# Reshaping an antibody against a DUF1292 protein

Start with a tyrosine. It sits on a strand of our target, a DUF1292 domain-containing protein from Bacillaceae, in a site that also includes several phenylalanines and a run of glutamates.

Here is the target: MSKPLELDGAKVLVFTKNDTTKLLMVFEEEEGSPREVPITALAIAEYDNDDRFYLFLCDKDWEVQADYLFDSVEESMHFAAKEFGIFEKEWSV

And here is our starting antibody Fv: VH: EVQLVQSGGGLVKPGGSLRLSCAASGIDLGLFLMSWVRQAPGKGLEWVSVIYTSGSTDYADSVKGRFTISRDNSKNTLYLQMNSLRAEDTAVYYCARTTLRRGGFLSLDYWGQGTLVTVSS VL: DIQMTQSPSSLSASVGDRVTITCRASQSIRSALNWYQQKPGKAPKLLIYAASNLKSGVPSRFSGSGSETEFTLTISSLHPDDFATYYCQQDNRFSHITFGQGTKVEIK

Co-folded model of the target and the binder:
Amino acid sequence: MSKPLELDGAKVLVFTKNDTTKLLMVFEEEEGSPREVPITALAIAEYDNDDRFYLFLCDKDWEVQADYLFDSVEESMHFAAKEFGIFEKEWSV
Amino acid sequence: EVQLVQSGGGLVKPGGSLRLSCAASGIDLGLFLMSWVRQAPGKGLEWVSVIYTSGSTDYADSVKGRFTISRDNSKNTLYLQMNSLRAEDTAVYYCARTTLRRGGFLSLDYWGQGTLVTVSS
Amino acid sequence: DIQMTQSPSSLSASVGDRVTITCRASQSIRSALNWYQQKPGKAPKLLIYAASNLKSGVPSRFSGSGSETEFTLTISSLHPDDFATYYCQQDNRFSHITFGQGTKVEIK
């Protein structure tokens, strides 16, 4: 609940607080009936035998709603700062 | 329902300034990327600017340094400040909501009604 | 910036015709390609996102295909309401948004 060890089968390297009072973005899903899903946390994760890194956009339950793929953790964090205002101090190991 | 209602257009002389407004209802504007897109008379669509949920901004090269996108979350309103206007800035200006979709793809799914800006001597 | 080239620039067609519009990107954009419809005096309307996904409420006669650099919008059987200008647009997240120049579909 408070610290995700694994998301969608990937090992979590760093993650943010999951704070339902501070929404980062709203993801809109068109599969079936359209719905809005608040994004409340981010995580950076990697799969076994993959040298790339996923930035996971997560809801209040740590369910992964969208992802972006980067060549490095640094690029992932730069994207998170630009898009969501999530800076280095907000990441936990 | 999502609505984007625009205002602030008009006629202005070259070198002048104008501020466009885009008032949102049915959404919290600060939770979406918001874009300005323009269309010169008889021409196609041209992206102008985006503001990210963080407040970071980006601009087309043709307007960089002259235009400023901003928002006021307390009024749920997006703005485009246009300075040093030129004849080639004449266009209908649209605000649009940029929505994140599954797979990380973005699309401009809701558009304002458009505001005409005419730059003429 | 990534250049988006549509063809044709215009076409004439009759109700019931199959219409195909193509869009080419100057470099790979994977599937980050949207299609819009615009009628005179109106704002654009999103039809298709991520190359092939129909926006909710868009008639099933519209379809999109392609990836990387070559994309197609197809109207399987043209309706009177479909006479409009169509735009492709890329958003690969790592370059500025760009639109194709548009394709005007006119009644024959």
């Amino acid at each position: 609940m408070s610290k995700p060890l694994e998301l969608d089968g990937a090992k979590v390297l760093v993650f943010t607080k999951n704070d339902t009072t501070k929404l980062l973005m709203v993801f809109e899903e068109e599969e079936g009936s359209p719905r809005e899903v608040p994004i409340t946390a981010l995580a950076i994760a990697e799969y076994d035998n993959d040298d790339r890194f996923y930035l996971f956009l997560c809801d209040k339950d740590w369910e992964v709603q969208a992802d972006y793929l980067f060549d490095s953790v640094e690029e992932s964090m730069h994207f998170a700062a630009k898009e969501f205002g999530i800076f280095e101090k907000e990441w936990s190991v | 329902e999502v609505q984007l209602v625009q205002s602030g257009g008009g006629l202005v002389k070259p070198g002048g300034s104008l501020r466009l407004s885009c008032a949102a209802s049915g959404i919290d504007l600060g939770l979406f990327l918001m874009s300005w897109v323009r269309q010169a008379p008889g021409k196609g669509l041209e992206w102008v600017s985006v503001i990210y949920t963080s407040g970071s901004t980006d601009y087309a090269d043709s307007v960089k340094g002259r235009f400023t996108i901003s928002r006021d979350n307390s009024k749920n309103t997006l703005y485009l400040q246009m300075n040093s206007l030129r004849a080639e800035d004449t266009a209908v200006y649209y605000c649009a909501r940029t929505t994140l979709r599954r797979g990380g793809f973005l699309s401009l799914d809701y558009w304002g009604q458009g505001t005409l800006v005419t730059v003429s001597s | 910036d990534i250049q988006m080239t549509q063809s044709p620039s215009s076409l004439s067609a009759s109700v019931g015709d199959r219409v195909t519009i193509t869009c080419r990107a100057s470099q790979s954009i994977r599937s980050a390609l949207n299609w819009y419809q615009q009628k005179p005096g109106k704002a654009p309307k999103l039809l298709i996102y991520a190359a092939s996904n129909l926006k909710s409420g868009v008639p099933s006669r519209f379809s999109g295909s392609g990836s990387e650099t070559e994309f197609t919008l197809t109207i399987s059987s043209l309706h009177p309401d479909d006479f409009a200008t169509y735009y492709c647009q890329q958003d690969n997240r790592f370059s500025h948004i760009t639109f194709g120049q548009g394709t005007k579909v006119e009644i024959k």

HC and LC mark the antibody's heavy and light chains, each numbered sequentially. Every structure and binding outcome you will meet is computed, not measured.

Our tyrosine is target Tyr68, which meets HC CDR3 and LC CDR3. HC CDR1 pairs with the strand at target Val26, HC CDR2 holds the helix end at target Lys82 and Glu83, and HC CDR3 arginines face target Glu28 to Glu30. The starting design is the current lead until a mutant beats it.

## Glycine in place of LC Arg30

With glycine in place of LC Arg30, we get a poorer predicted binder, and the lead stays. This CDR1 arginine has no steady target contact, yet the mutant cannot be placed with confidence. The contacts don't explain why.

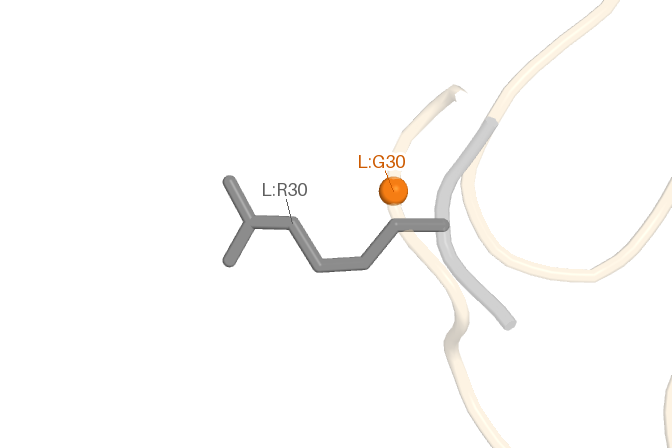
Glycine in place of LC Arg30, with the old side chain gray and the new orange; target residues, blue in these close-ups, are too distant to be drawn here. Only one of the repeated predictions is pictured each time, with dashes for its possible hydrogen bonds; the text follows the consensus of the predictions, so the two can differ.

## Asparagine at HC 56, arginine at HC 106

Asparagine in place of HC Ser56, together with arginine in place of HC Leu106, makes a better predicted binder. The asparagine keeps serine's hydrogen bond to the backbone of target Lys82. In CDR3, where leucine made no lasting contact, arginine forms a salt bridge with target Glu83. That pairing plausibly helps, though neither swap is tested alone. Both go forward.

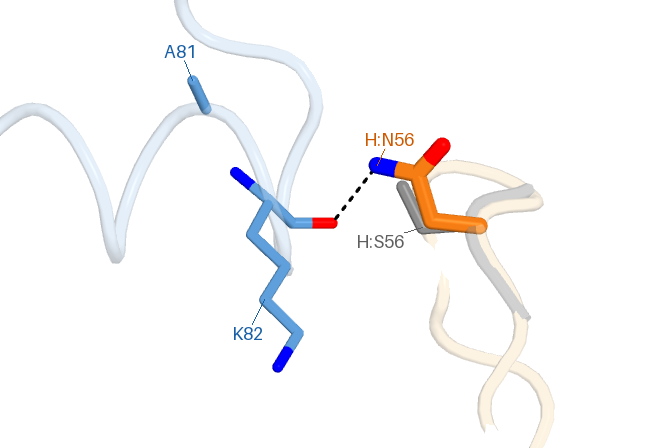
Asparagine in place of HC Ser56, beside target Ala81 and Lys82.

## Isoleucine in place of LC Arg93

Next comes isoleucine in place of LC Arg93, a better predicted binder that becomes the current lead. Arginine lay against target Tyr68 and Phe79 and hydrogen-bonded to the Leu69 backbone. Isoleucine gives up that bond but adds target Phe70, suggesting that this aromatic patch prefers a nonpolar partner. Elsewhere, HC Ser54 gains a hydrogen bond to the target Glu83 backbone, and HC Arg106 one to Tyr68.

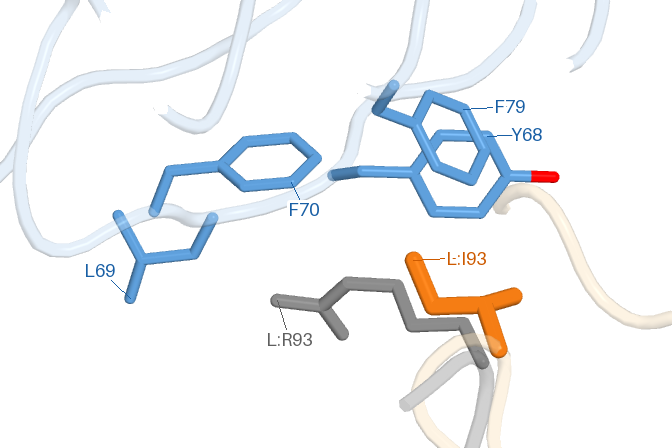
Isoleucine in place of LC Arg93, with target Tyr68, Leu69, Phe70 and Phe79.

## Lysine at HC 100, serine at HC 104

Put lysine in place of HC Leu100 and serine in place of HC Gly104, and you have a far poorer predicted binder. Leucine nestled against target Met25, Phe27 and Ala66, while glycine's backbone bonded to Tyr68. Now no reliable pose emerges. Burying a charge could be costly, as could restricting the loop's backbone. We keep neither swap.

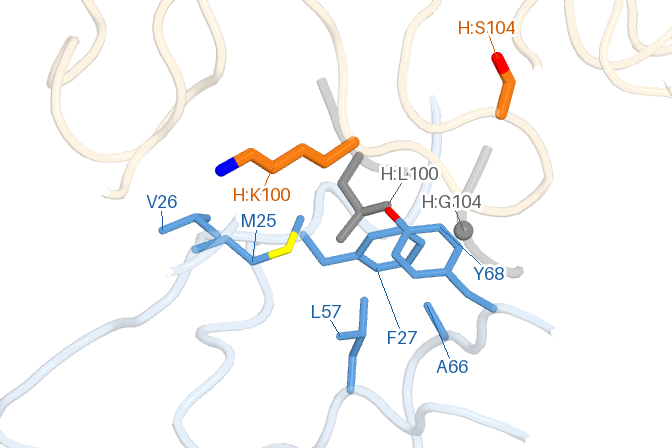
Lysine in place of HC Leu100 and serine in place of HC Gly104, near target Met25, Phe27, Ala66 and Tyr68.

## Threonine in place of HC Asp28

Threonine in place of HC Asp28 yields a comparable predicted binder, so the lead stands. Neither residue holds on to the target from this CDR1 position. The recently gained hydrogen bonds from HC Ser54 and Arg106 disappear at no evident cost.

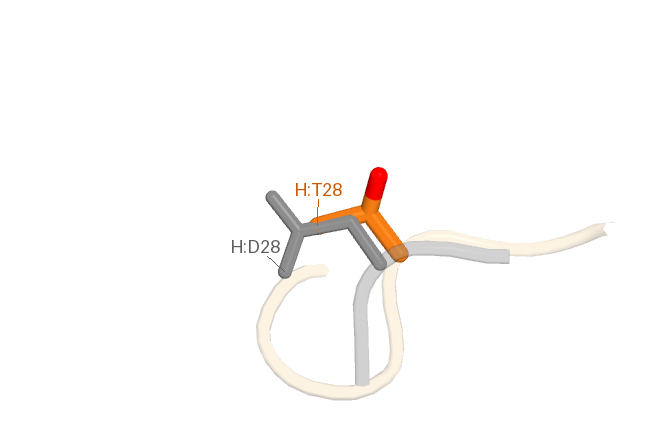
Threonine in place of HC Asp28, with no target residue near enough to draw.

## Threonine at HC 28, glycine at LC 30

Combining threonine in place of HC Asp28 with glycine in place of LC Arg30 gives neither a better nor a poorer predicted binder, and the lead is unchanged. Neither new residue engages the target. In the current lead, LC Arg30 sits near target Arg52, so relieving that repulsion might offset whatever glycine cost us earlier.

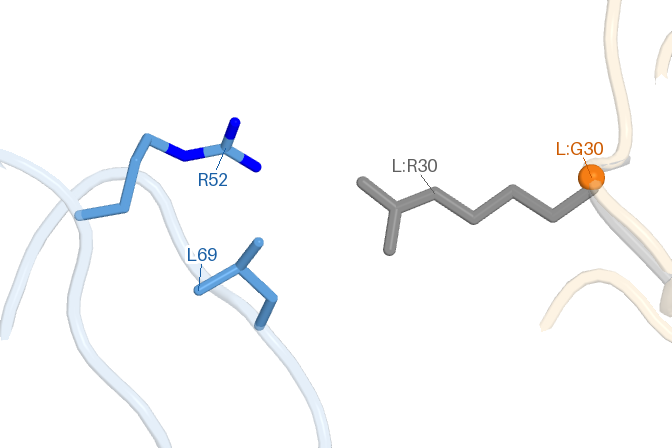
Glycine in place of LC Arg30, with target Arg52 and Leu69.

## Tyrosine at HC 103, leucine at LC 94

The mutant with tyrosine in place of HC Gly103 and leucine in place of LC Phe94 is a poorer predicted binder, and we drop it. Glycine skimmed target Gln65 to Asp67; tyrosine only grazes Asp67. Leucine, like phenylalanine, rests on target Phe70. HC Leu100 gains target Tyr68, but HC Leu33, Ser54 and Thr99 lose contacts, perhaps because the bulkier loop shifts the fit.

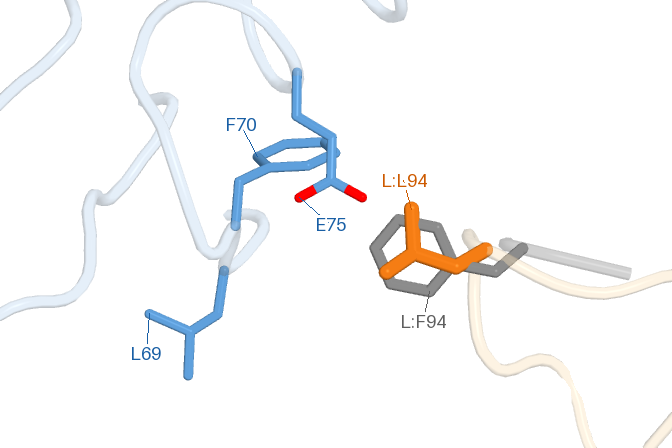
Leucine in place of LC Phe94, near target Leu69, Phe70 and Glu75.

## Tryptophan at HC 52, valine at LC 93

Tryptophan in place of HC Tyr52, plus valine in place of LC Ile93, produces a much poorer predicted binder. Tyrosine lay along target Lys82 and Glu83, and isoleucine on the aromatic patch; the mutant's position is uncertain. Tryptophan may crowd the helix, or valine may fall short of the rings. The lead holds.

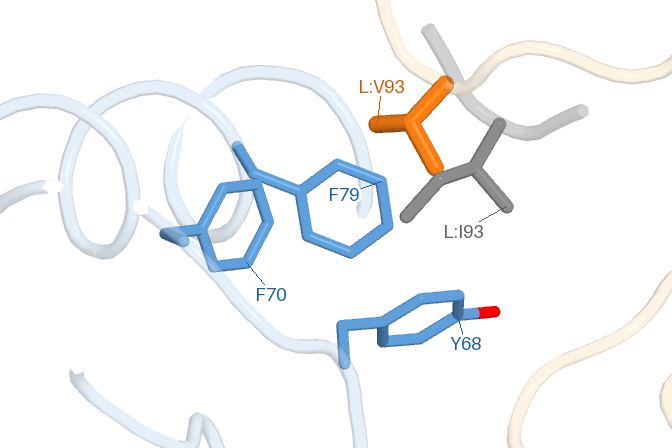
Valine in place of LC Ile93, facing target Tyr68, Phe70 and Phe79.

## Tyrosine in place of HC Arg101

With tyrosine in place of HC Arg101, predicted binding is about level, and we retain arginine. Its salt bridge to target Glu30 gives way to glancing contacts with Phe27, Glu28 and Glu31. HC Gly103 gains a backbone bond to target Gln65, while HC Ser54 loses a bond to Glu83. The bridge looks dispensable here.

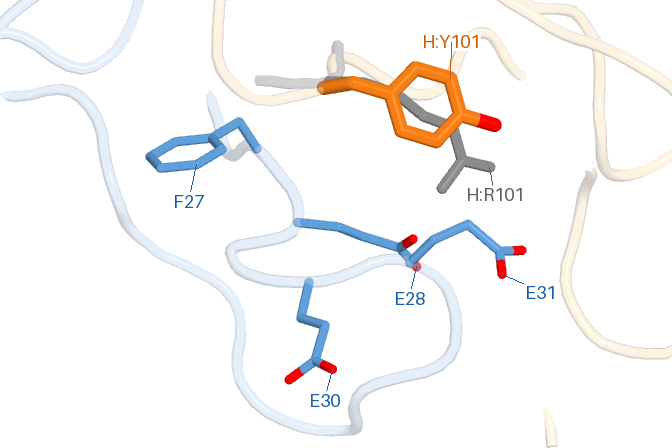
Tyrosine in place of HC Arg101, near target Phe27, Glu28, Glu30 and Glu31.

## Tyrosine at HC 104, valine at LC 56

A far poorer predicted binder results from tyrosine in place of HC Gly104 and valine in place of LC Ser56, so both are discarded. Tyrosine trades glycine's hydrogen bond to target Tyr68 for packing against Tyr68 and Leu69. Serine brushed target Glu30; valine engages Glu31. But HC Leu33 comes off target Met25, and HC Arg102 off Phe27. Position 104 may have little tolerance for a side chain, though it never changes alone.

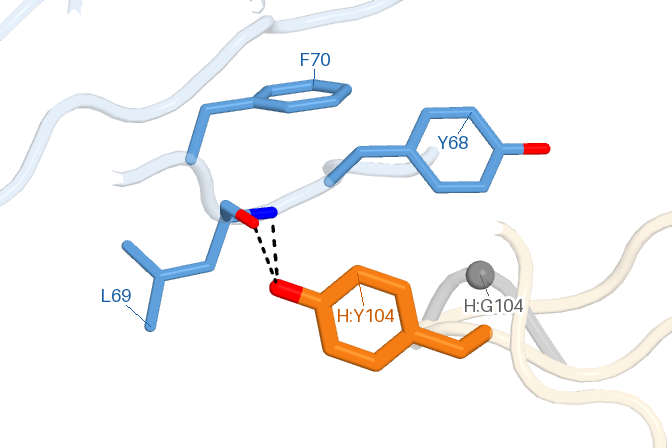
Tyrosine in place of HC Gly104, with the old binder laid onto the new pose, by target Tyr68, Leu69 and Phe70.

## Aspartate at HC 52, glutamate at HC 109

Now take aspartate in place of HC Tyr52 and glutamate in place of HC Asp109: a much poorer predicted binder, which we set aside. No trustworthy pose is found. The first swap replaces a packed ring with negative charge where target Glu83 lies; the second retains negative charge where aspartate already neighbored target Glu28. Either could be responsible.

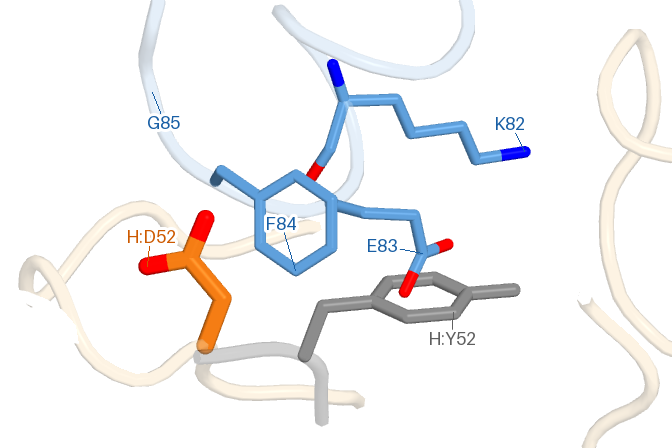
Aspartate in place of HC Tyr52, beside target Lys82 to Gly85.

## Glutamate at HC 98, glutamine at HC 109

Glutamate in place of HC Thr98, paired with glutamine in place of HC Asp109, gives a better predicted binder, and both swaps enter the lead. Position 98 has no steady contact before or after. Neutral glutamine lightly touches target Glu28 and Glu30, removing aspartate's likely repulsion with Glu28. That is the natural explanation, though the pair isn't separated. HC Leu33 loses its packing against target Met25.

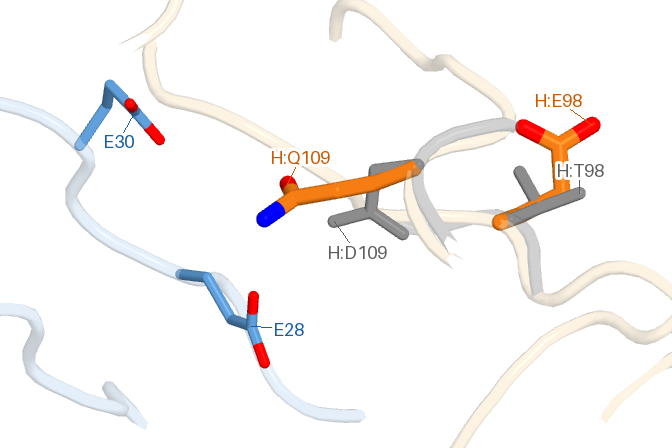
Glutamine in place of HC Asp109 and glutamate in place of HC Thr98, with target Glu28 and Glu30.

## Tyrosine in place of HC Arg101, revisited

On this lead, tyrosine in place of HC Arg101 makes an equivalent predicted binder, and arginine stays. The packing and salt bridge with target Glu30 give way to faint contacts with Phe27, Glu28 and Ala66, and LC Ser56 also leaves Glu30. Again, the bridge appears to add little.

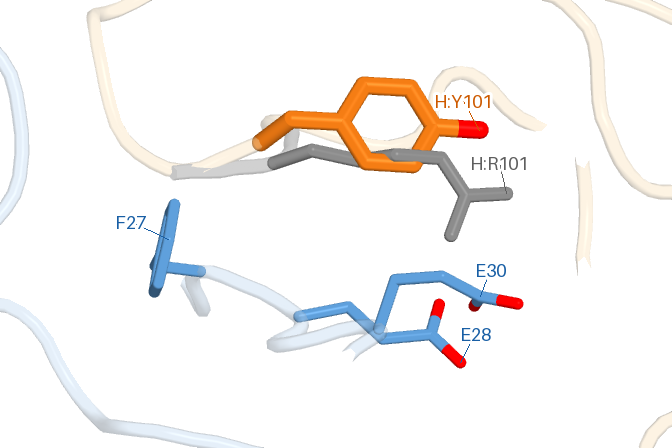
Tyrosine in place of HC Arg101, beside target Phe27, Glu28 and Glu30.

## Lysine in place of HC Thr99

We get a better predicted binder from lysine in place of HC Thr99, and carry it forward. Threonine leaned on target Glu28; lysine forms a salt bridge with Glu31, and its charge probably suits this acidic loop. HC Arg101 switches from target Glu30 to Glu31, HC Leu31 gains Met25, and HC Arg102 bonds to the Gln65 backbone. Meanwhile, HC Leu100 and Gly104 lose backbone hydrogen bonds.

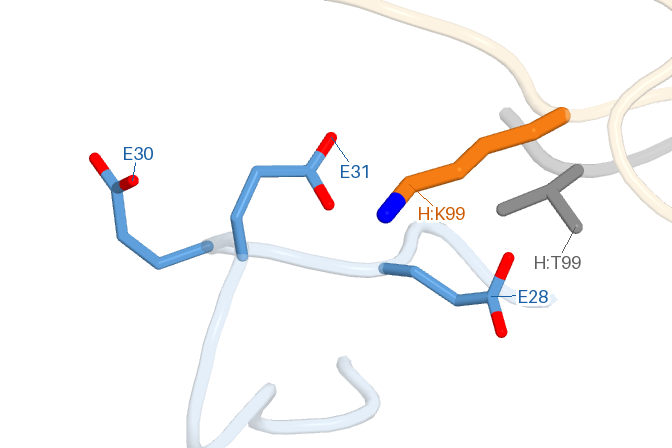
Lysine in place of HC Thr99, with target Glu28, Glu30 and Glu31.

## Valine in place of HC Leu33

Valine in place of HC Leu33 is a better predicted binder and takes over as the current lead. Both side chains merely graze target Glu83, so the benefit is probably indirect. HC Lys99 moves its salt bridge from target Glu31 to Glu28, although HC Glu98 now approaches the like-charged Glu83. Perhaps the smaller residue lets CDR3 settle differently.

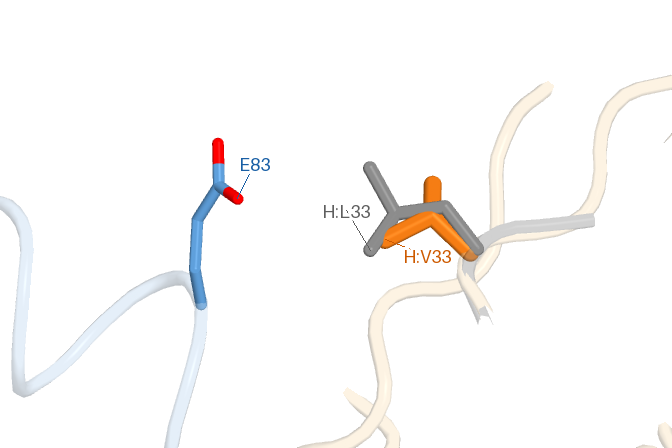
Valine in place of HC Leu33, near target Glu83.

## Glutamate in place of HC Arg102

Glutamate in place of HC Arg102 leaves us with a poorer predicted binder, so we keep arginine. Its packing against target Phe27 is replaced by a backbone hydrogen bond to Glu30. HC Lys99 loses its bridge to target Glu28, and LC Phe94 its contact with Glu75. Both lost packing and negative charge near the glutamates may contribute.

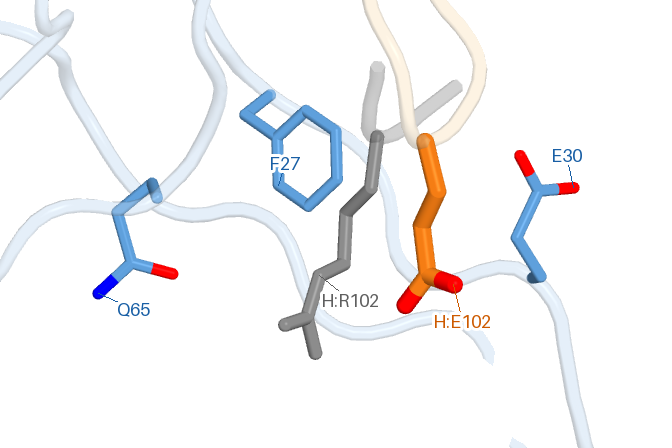
Glutamate in place of HC Arg102, with target Phe27, Glu30 and Gln65.

## What this target wants

Our best design carries HC Val33, Asn56, Glu98, Lys99, Arg106 and Gln109, plus LC Ile93. It is a far better predicted binder than the start, with a confidently modelled interface.

Here is its sequence: VH: EVQLVQSGGGLVKPGGSLRLSCAASGIDLGLFVMSWVRQAPGKGLEWVSVIYTSGNTDYADSVKGRFTISRDNSKNTLYLQMNSLRAEDTAVYYCAREKLRRGGFRSLQYWGQGTLVTVSS VL: DIQMTQSPSSLSASVGDRVTITCRASQSIRSALNWYQQKPGKAPKLLIYAASNLKSGVPSRFSGSGSETEFTLTISSLHPDDFATYYCQQDNIFSHITFGQGTKVEIK

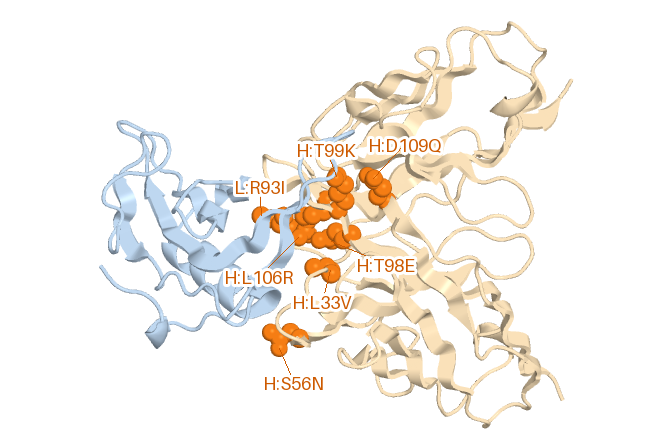
The whole final complex, with the target pale blue, the binder pale orange and side chains that differ from the start as orange spheres.

So what do the predictions favor? First, nonpolar side chains on the hydrophobic surfaces: HC Leu100 against target Met25, Phe27, Ala66 and Tyr68, and LC Ile93 against Tyr68, Phe70 and Phe79, with LC Phe94 alongside. HC Arg102 also covers target Phe27.

Second, well-placed positive charge: HC Arg97 and Lys99 at target Glu28, with a neutral HC 109 nearby, and HC Arg106 at Glu83. HC 101 is more forgiving, accepting tyrosine both times it is tried.

Third, a close fit to the target's backbone. HC Leu31 pairs with target Val26, and the small polar HC Thr53, Ser54 and Asn56 bond to the helix end, beside the ring of HC Tyr52. Valine suits HC 33 better than leucine.

The predictions argue against acidic residues facing the glutamate run. More tentatively, since these swaps come in pairs, they argue against charge at HC 100, replacing HC Tyr52, shortening LC Ile93, and adding side chains to HC Gly103 or Gly104, whose backbones bond to target Asp67.